A binder for this site on MecI, the methicillin resistance regulatory protein from Planctomycetia, has to deal with two kinds of chemistry. Part of the surface is made of helices lined with leucine, valine and other nonpolar side chains, while the neighbouring part is rich in positively charged arginines. One small protein must accommodate both.

Target sequence: MKKKSNSTSPRLTAGEIEILEMLWAAGAVTLSAAHKAMKRAIGYTTVQTRLNRLVEKGFVVRSDDRPAQYSAAVSPNDVSAGHLDLLLKRVSGGSVVPLVTHLVRDRRLSSDEVSELKALIEQAEKDLGSSSKKGR

Starting minibinder, 66 residues long: SEAIALIILIIALLHPGLFFPNFSDQMRFYRRNLIALRRSSHPQIRRFAEEELREYEADDDEEEEQ

Computed backbone of the complex, before any changes:
């Protein structure tokens, strides 16, 4: 994605994220195929409006085909990185490491909270290892 | 606590596939923690949480159309 974001970070609504998830699974689709690929009842015009907004925001590419095809221009990681940048900019001046380090070093967290965070990190590591191992 | 919610948000955003196999579940978890942060003792965190929740739900009315 090539966003010319100097002062405004593009934000995604819940409905727009739902469209992106469909595109990440389906690949390039026409509007009709996109509407049929949605996992719940959503109006055809609503899907169209959200796709067009995502094109304007630079998250979706619309082809020159007839009919046009739509595909995601960003990965899930790209979207998460954008949200993280916004959080860091608003809360900690652009760096996550000093903020997390400060919070973890017992000045802001109880021993119970530190234990909870360790458990979450350990669970995440197991999920990654398990997923990798079970791949094929 | 607000510190836990903030750290969870940071971890979830740093590692998008780490806790959740699909992005929607990650974003619902993100939203839940933003709700908790609306009660933060820090004004910057409260404002961030309120603004992000407003943007996240900005097109809810469109889903009730046919």
């Amino acid at each position: 994605m090539k966003k010319k974001s100097n002062s405004t970070s593009p934000r995604l609504t819940a409905g727009e994220i739902e469209i992106l998830e469909m595109l990440w699974a389906a690949g390039a689709v026409t509007l009709s195929a996109a509407h049929k690929a949605m996992k719940r009842a959503i109006g055809y015009t609503t899907v169209q409006t959200r796709l067009n907004r995502l094109v304007e925001k630079g998250f979706v590419v619309r082809s020159d085909d007839r009919p046009a095809q739509y595909s995601a221009a960003v990965s899930p990681n790209d979207v998460s990185a954008g949200h993280l940048d916004l959080l860091l900019k608003r809360v900690s001046g652009g760096s996550v490491v000093p903020l997390v380090t400060h919070l973890v070093r017992d000045r802001r967290l109880s021993s119970d909270e530190v234990s909870e965070l360790k458990a979450l990190i350990e669970q995440a590591e197991k999920d990654l290892g398990s997923s990798s191992k079970k791949g094929r | 606590s607000e510190a836990i919610a903030l750290i969870i948000l940071i971890i979830a955003l740093l590692h998008p596939g780490l806790f959740f196999p699909n992005f929607s579940d990650q974003m619902r978890f993100y939203r839940r923690n933003l709700i908790a942060l609306r009660r933060s003792s820090h004004p910057q965190i409260r404002r961030f949480a309120e603004e992000e929740l407003r943007e996240y739900e900005a097109d809810d009315d469109e889903e009730e159309e046919q």

All structures and binding outcomes here are computed predictions, untested by experiment.

At the start, the binder's first helix lays L6, I7, I10, L13 and L14 against target leucines, including L84, L99 and L103. In its second helix, F23 sits among target I17, E21, W24, P76 and V79, and S24 hydrogen-bonds to that same E21. Its third helix sets F48 against target L86 and L87, then runs into an acidic stretch facing target R11, R40, R50 and R53. Each mutant is made from, and compared with, the working design, meaning the best one so far.

The mutant L13→V/D59→E is predicted to bind more weakly than the starting design. Binder L13 originally rests on target S80, H83 and L84, while D59, in the third helix, hydrogen-bonds to target T13 and forms a salt bridge with target R50. Both mutations preserve chemical character but alter reach. The mutant cannot be placed reliably on the target, so its new contacts are unknown.

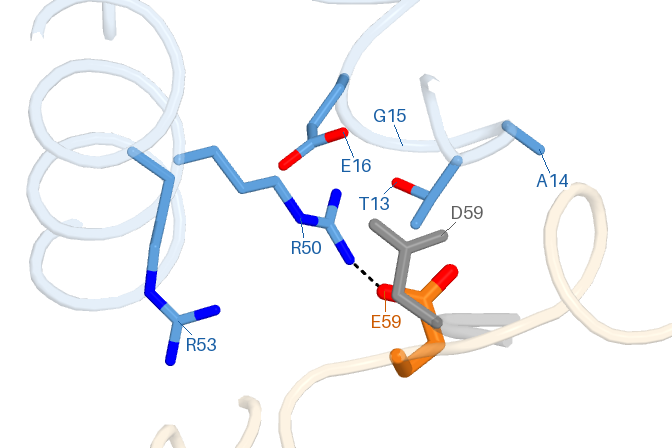
Binder mutation D59→E, with the old side chain in gray and the new in orange, beside target residues including T13, R50 and R53 in blue. These views use one predicted model apiece and draw its polar contacts as dashes; the text goes by what most predictions agree on, which may be fewer bonds.

With I4→R/F19→Y, predicted binding is improved, and this becomes the working design. In the first helix, R4 keeps the isoleucine's contact with target E113 and adds a salt bridge to target E116. Binder loop residue Y19 only grazes target L120, against which the phenylalanine packed. A positive charge beside acidic residues is the likelier benefit, although the mutations are not tested separately.

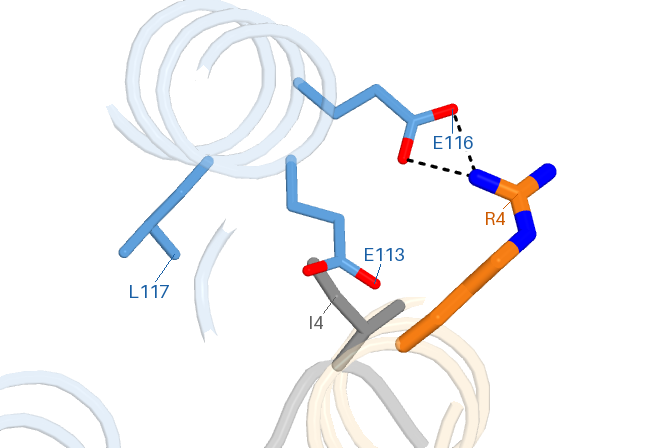
Binder mutation I4→R near target E113, E116 and L117.

S24→R/Q44→P/E63→D underperforms in silico. In the working design, S24 bonds to target E21, Q44 brushes target V91, and E63 lies in the acidic tail. No dependable structure shows what replaces these arrangements. Proline lacks a backbone hydrogen-bond donor and may disturb the third helix, but either of the other mutations could also be responsible.

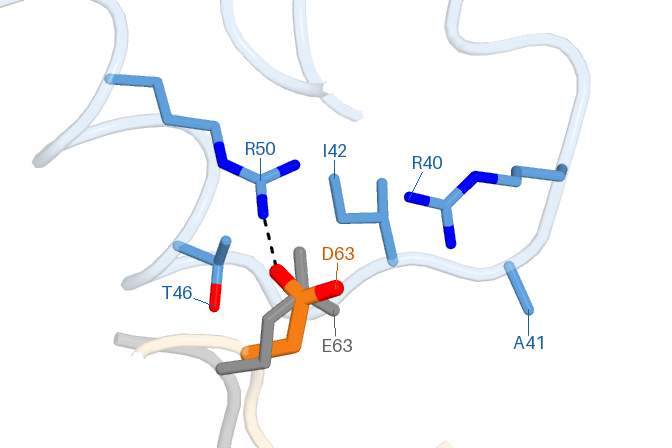
Binder mutation E63→D with target R40, T46 and R50.

R4→K/L6→K/S24→N comes out behind in the prediction, and its position on the target is uncertain. Lysine retains the charge with which binder R4 pairs with target E116, while asparagine changes the geometry of the group bonding to target E21. The harshest change is probably at binder position 6, where a charge replaces a leucine that lies against target L99.

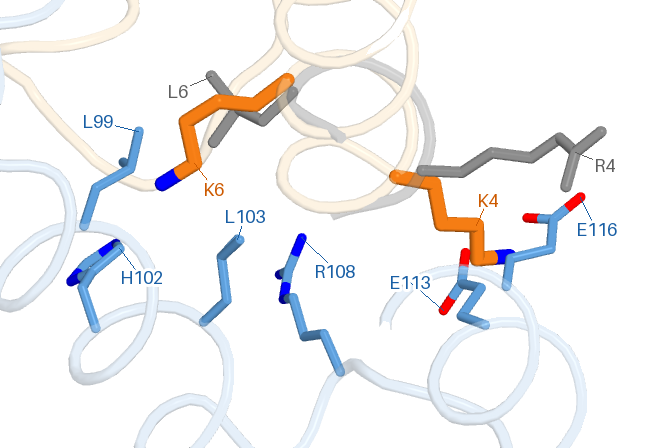
Binder mutations L6→K and R4→K, overlaid on the earlier design's pose, with target L99, L103, E113 and E116.

Predicted binding is reduced for L6→I/S24→K/Q44→K. Isoleucine keeps a nonpolar group for target L99, but branches closer to the backbone. The lysines replace the binder's small hydrogen-bonding partner for target E21 and a glutamine at the edge of target V91. Without a trustworthy model of the complex, the cause remains open.

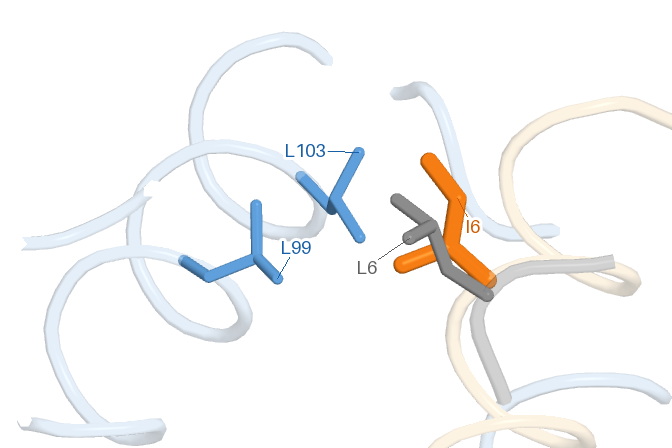
Binder mutation L6→I beside target L99 and L103.

The mutant L14→F/E55→S/E64→R is predicted to bind more weakly. Beforehand, binder L14 touches target L84, binder E55 lies along target R11, and binder E64 has no stable partner. The new contacts are unresolved. Serine may be too short to cover that arginine, and a positive charge in the tail may suit the basic surface poorly.

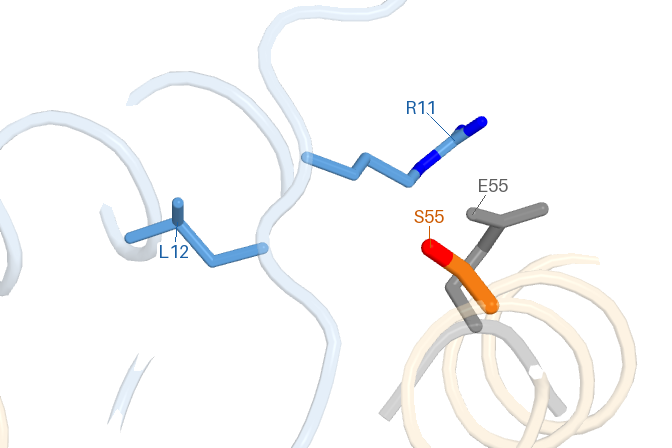
Binder mutation E55→S beside target R11 and L12.

S1→Q/L14→F/S24→N also underperforms in silico and gives no reliable placement. It replaces the serines that hydrogen-bond to target E113 and E21, and enlarges the side chain facing target L84. Both L14→F and S24→N recur from earlier unsuccessful mutants, which casts suspicion on them without isolating either.

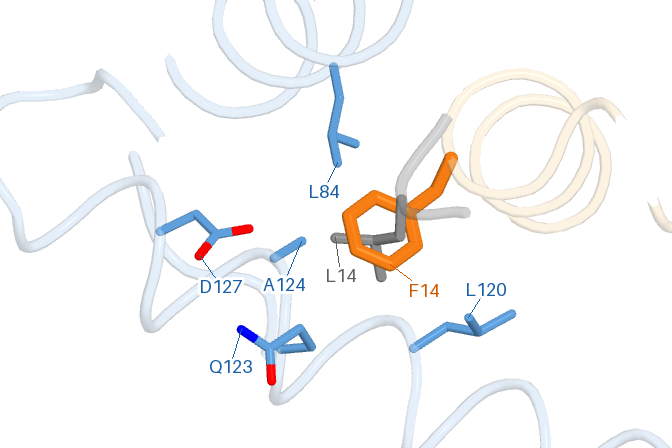
Binder mutation L14→F with target L84, L120 and A124.

Q26→Y/H42→F/E51→D comes out ahead in the prediction and is carried forward. In the second helix, Q26 had hydrogen-bonded to target S80. Tyrosine instead lies against target S80 and H83 and hydrogen-bonds to the histidine, plausibly helping because it offers both a broad ring and a polar tip. Binder loop residue F42, like its predecessor, only skims target H102. The shorter binder D51 keeps the salt bridge to target R90 but loses the one to target R11.

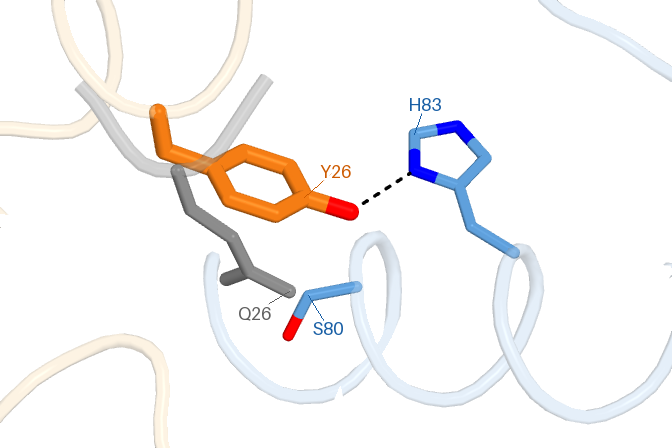
Binder mutation Q26→Y beside target S80 and H83.

For I10→V/F23→I/A58→G, predicted binding is reduced. Binder I23 still meets target E21, W24 and P76, but misses target I17 and V79, suggesting that it underfills the space the ring occupied. Binder position 10 exchanges target L87 for L84 and V96. Glycine gives up a faint contact with target T13 and may also loosen the third helix.

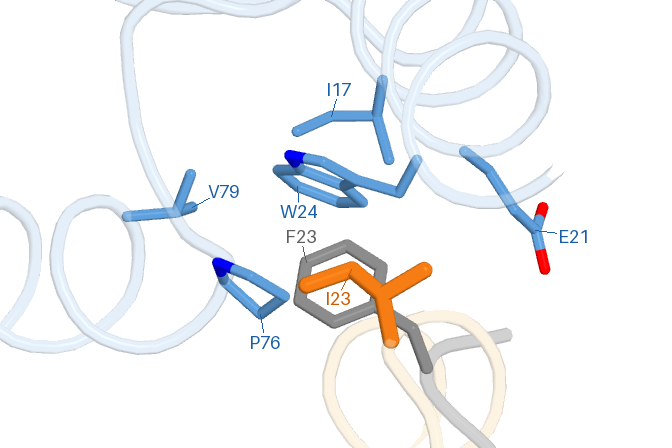
Binder mutation F23→I among target I17, E21, W24, P76 and V79.

R4→G/F23→D/E64→D falls far behind in the prediction. It removes the arginine now paired with target E113, shortens a peripheral tail residue, and substitutes a carboxylate for the ring seated by target I17, W24 and V79. No credible pose emerges, but burying a charge among nonpolar groups, next to the target's acidic E21, would be expected to cost a great deal.

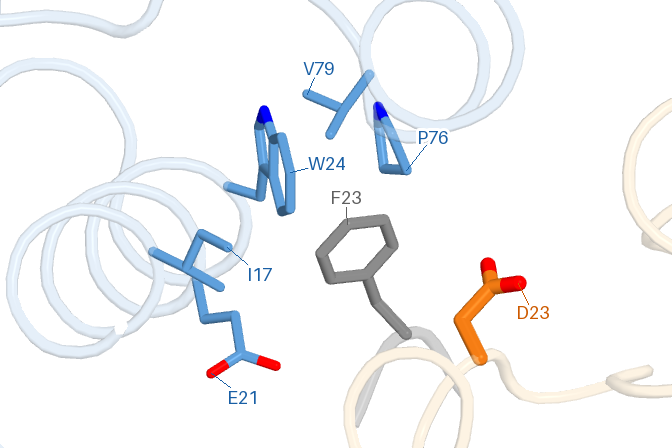
Binder mutation F23→D, superimposed on the earlier design's pose, with target I17, E21, W24, P76 and V79.

F42→N/D61→I is predicted to bind more weakly. Binder position 42 loses its light touch on target H102, and position 61, in the third helix, has no lasting target contact before or after. The binder shifts, and its I7 leaves target L117. The contacts at the mutated positions do little to explain this result.

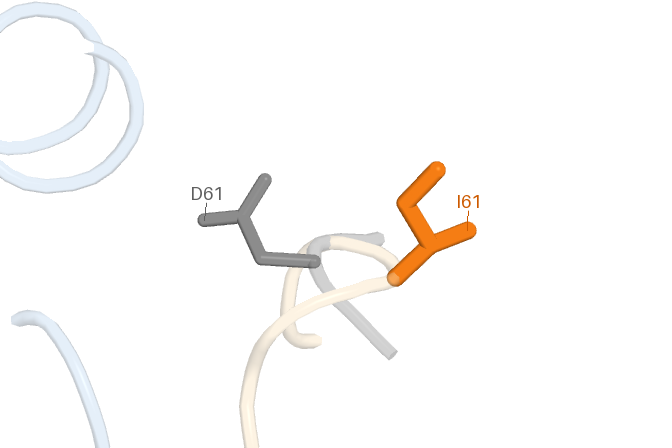
Binder mutation D61→I, with the old binder laid onto the new pose and no target residue near enough to draw.

L18→R/E55→Y/Y56→L outperforms the working design in silico by a wide margin and replaces it. Where binder E55 touched only target R11, tyrosine spreads across target R11, L12 and T13 and hydrogen-bonds to the arginine's backbone. Binder L56 gives up the old ring's packing against target A14 and I17, but keeps the backbone hydrogen bond to that alanine. Binder D51 gains a salt bridge to target R11, while R18, in a binder loop, has no steady partner. The broader coverage by Y55 is a reasonable explanation, though the gain belongs to the set.

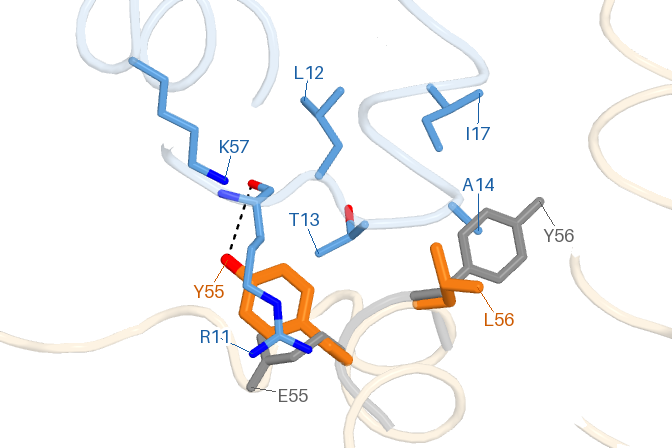
Binder mutations E55→Y and Y56→L with target R11, L12, T13, A14, I17 and K57.

The mutant L6→F/I7→G/E65→A is predicted to bind more tightly and becomes the working design. Binder L6 had by now settled against target L87 alone, whereas phenylalanine spans target L87, L99 and L103. Glycine surrenders most of the isoleucine's contact with target L117, and binder position 65 stays uninvolved. The pose shifts, with binder Q44 moving against target V91. Fuller coverage of the leucine patch may outweigh what glycine gives up.

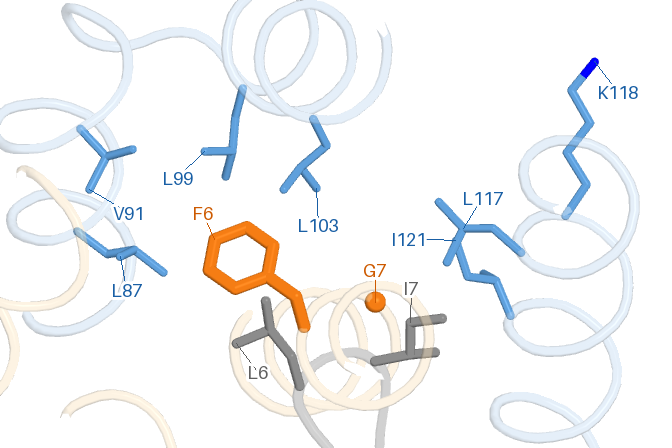
Binder mutations L6→F and I7→G near target L87, L99, L103 and L117.

Predicted binding is sharply reduced by L13→I/F23→L/S24→R. Binder L23 keeps much of the ring's neighbourhood but loses target P76. Binder R24 retains the backbone hydrogen bond to target E21, while the one from the serine side chain disappears. The binder moves and picks up other contacts, including I13 with target S80, yet these apparently do not make up for the poorer fit of the second helix.

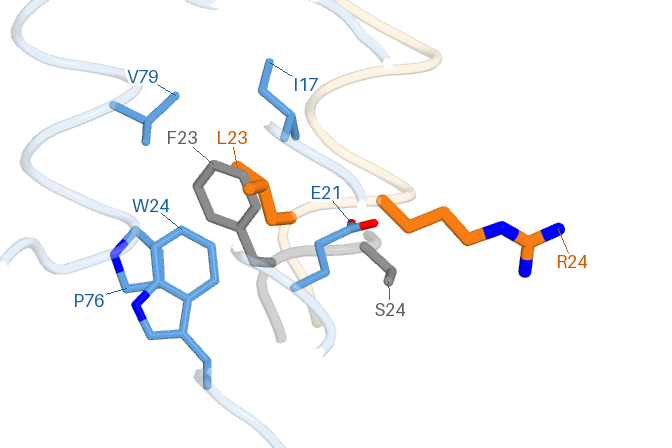
Binder mutations F23→L and S24→R with target I17, E21, W24, P76 and V79.

F6→M/F23→K/E62→D is predicted to bind much more weakly. Methionine no longer reaches target L103. Lysine holds only target W24 and P76, and in the shifted pose binder S24 loses its hydrogen bonds to target E21. Aspartate forfeits the salt bridges that binder E62 made with target R50 and R53, probably through lack of reach. Every helix loses something, so the damage may be shared.

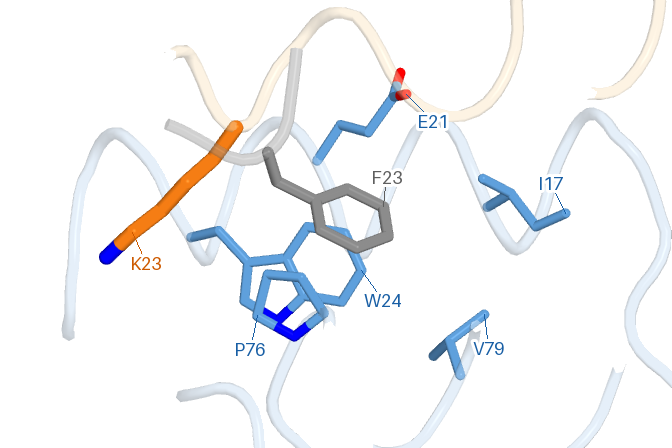
Binder mutation F23→K among target I17, E21, W24, P76 and V79.

L56→F/D59→E comes out far behind in the prediction. Binder F56 adds packing against target T13, A14 and I17. Binder E59 keeps its links to target T13 and its salt bridge to target R50, and gains another with target R53. However, the backbone hydrogen bond between position 59 and target R50 disappears, as does binder E63's packing on that arginine. These exchanges do not readily explain so large a drop, and they show that added contacts need not mean a better design.

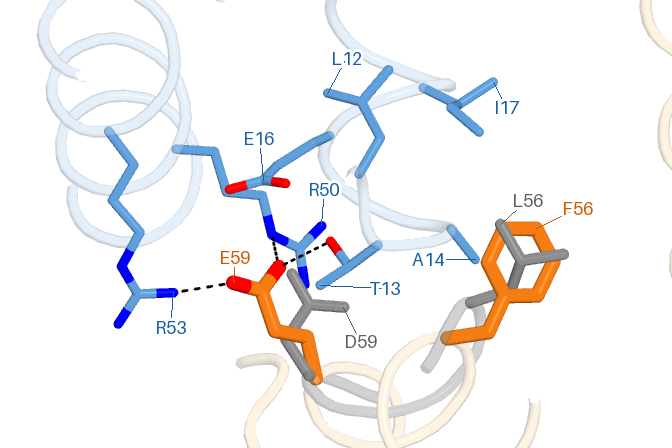
Binder mutations D59→E and L56→F with target T13, A14, I17, R50 and R53.

The best design overall is therefore the one that combines I4→R/F19→Y, Q26→Y/H42→F/E51→D, L18→R/E55→Y/Y56→L and L6→F/I7→G/E65→A. It far outperforms the start in silico, and its interface is modelled with confidence.

Final sequence: SEARAFGILIIALLHPGRYFPNFSDYMRFYRRNLIALRRSSFPQIRRFAEDELRYLEADDDEEEAQ

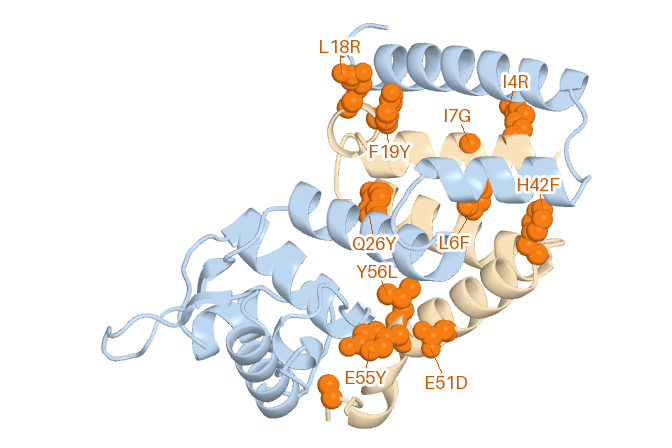
The whole final complex, with the target in pale blue, the binder in pale orange and side chains that differ from the start as orange spheres.

The predictions favor a binder that covers the target's nonpolar patches with aromatic rings: F6 on target L87, L99 and L103, F23 among target I17, W24, P76 and V79, and F42, which ends up against target L103 and D106. Binder F48 also covers target L86 and L87, though it is never varied. Where the surface is more polar, tyrosine appears to suit it, with Y26 at target H83 and Y55 along target R11 to T13, finally hydrogen-bonding to target K57. The favored design keeps a small hydroxyl at binder position 24 for target E21, and acids at binder positions 51, 52, 59, 62 and 63 for the target's arginines.

Because every mutant carries several mutations, these preferences are inferences. The most consistent warnings are against replacing binder F23 with an aliphatic or charged residue, enlarging S24 or L14, and lengthening D59 to glutamate. At these positions, the predictions favor keeping the side chain's size and shape as well as its chemical class.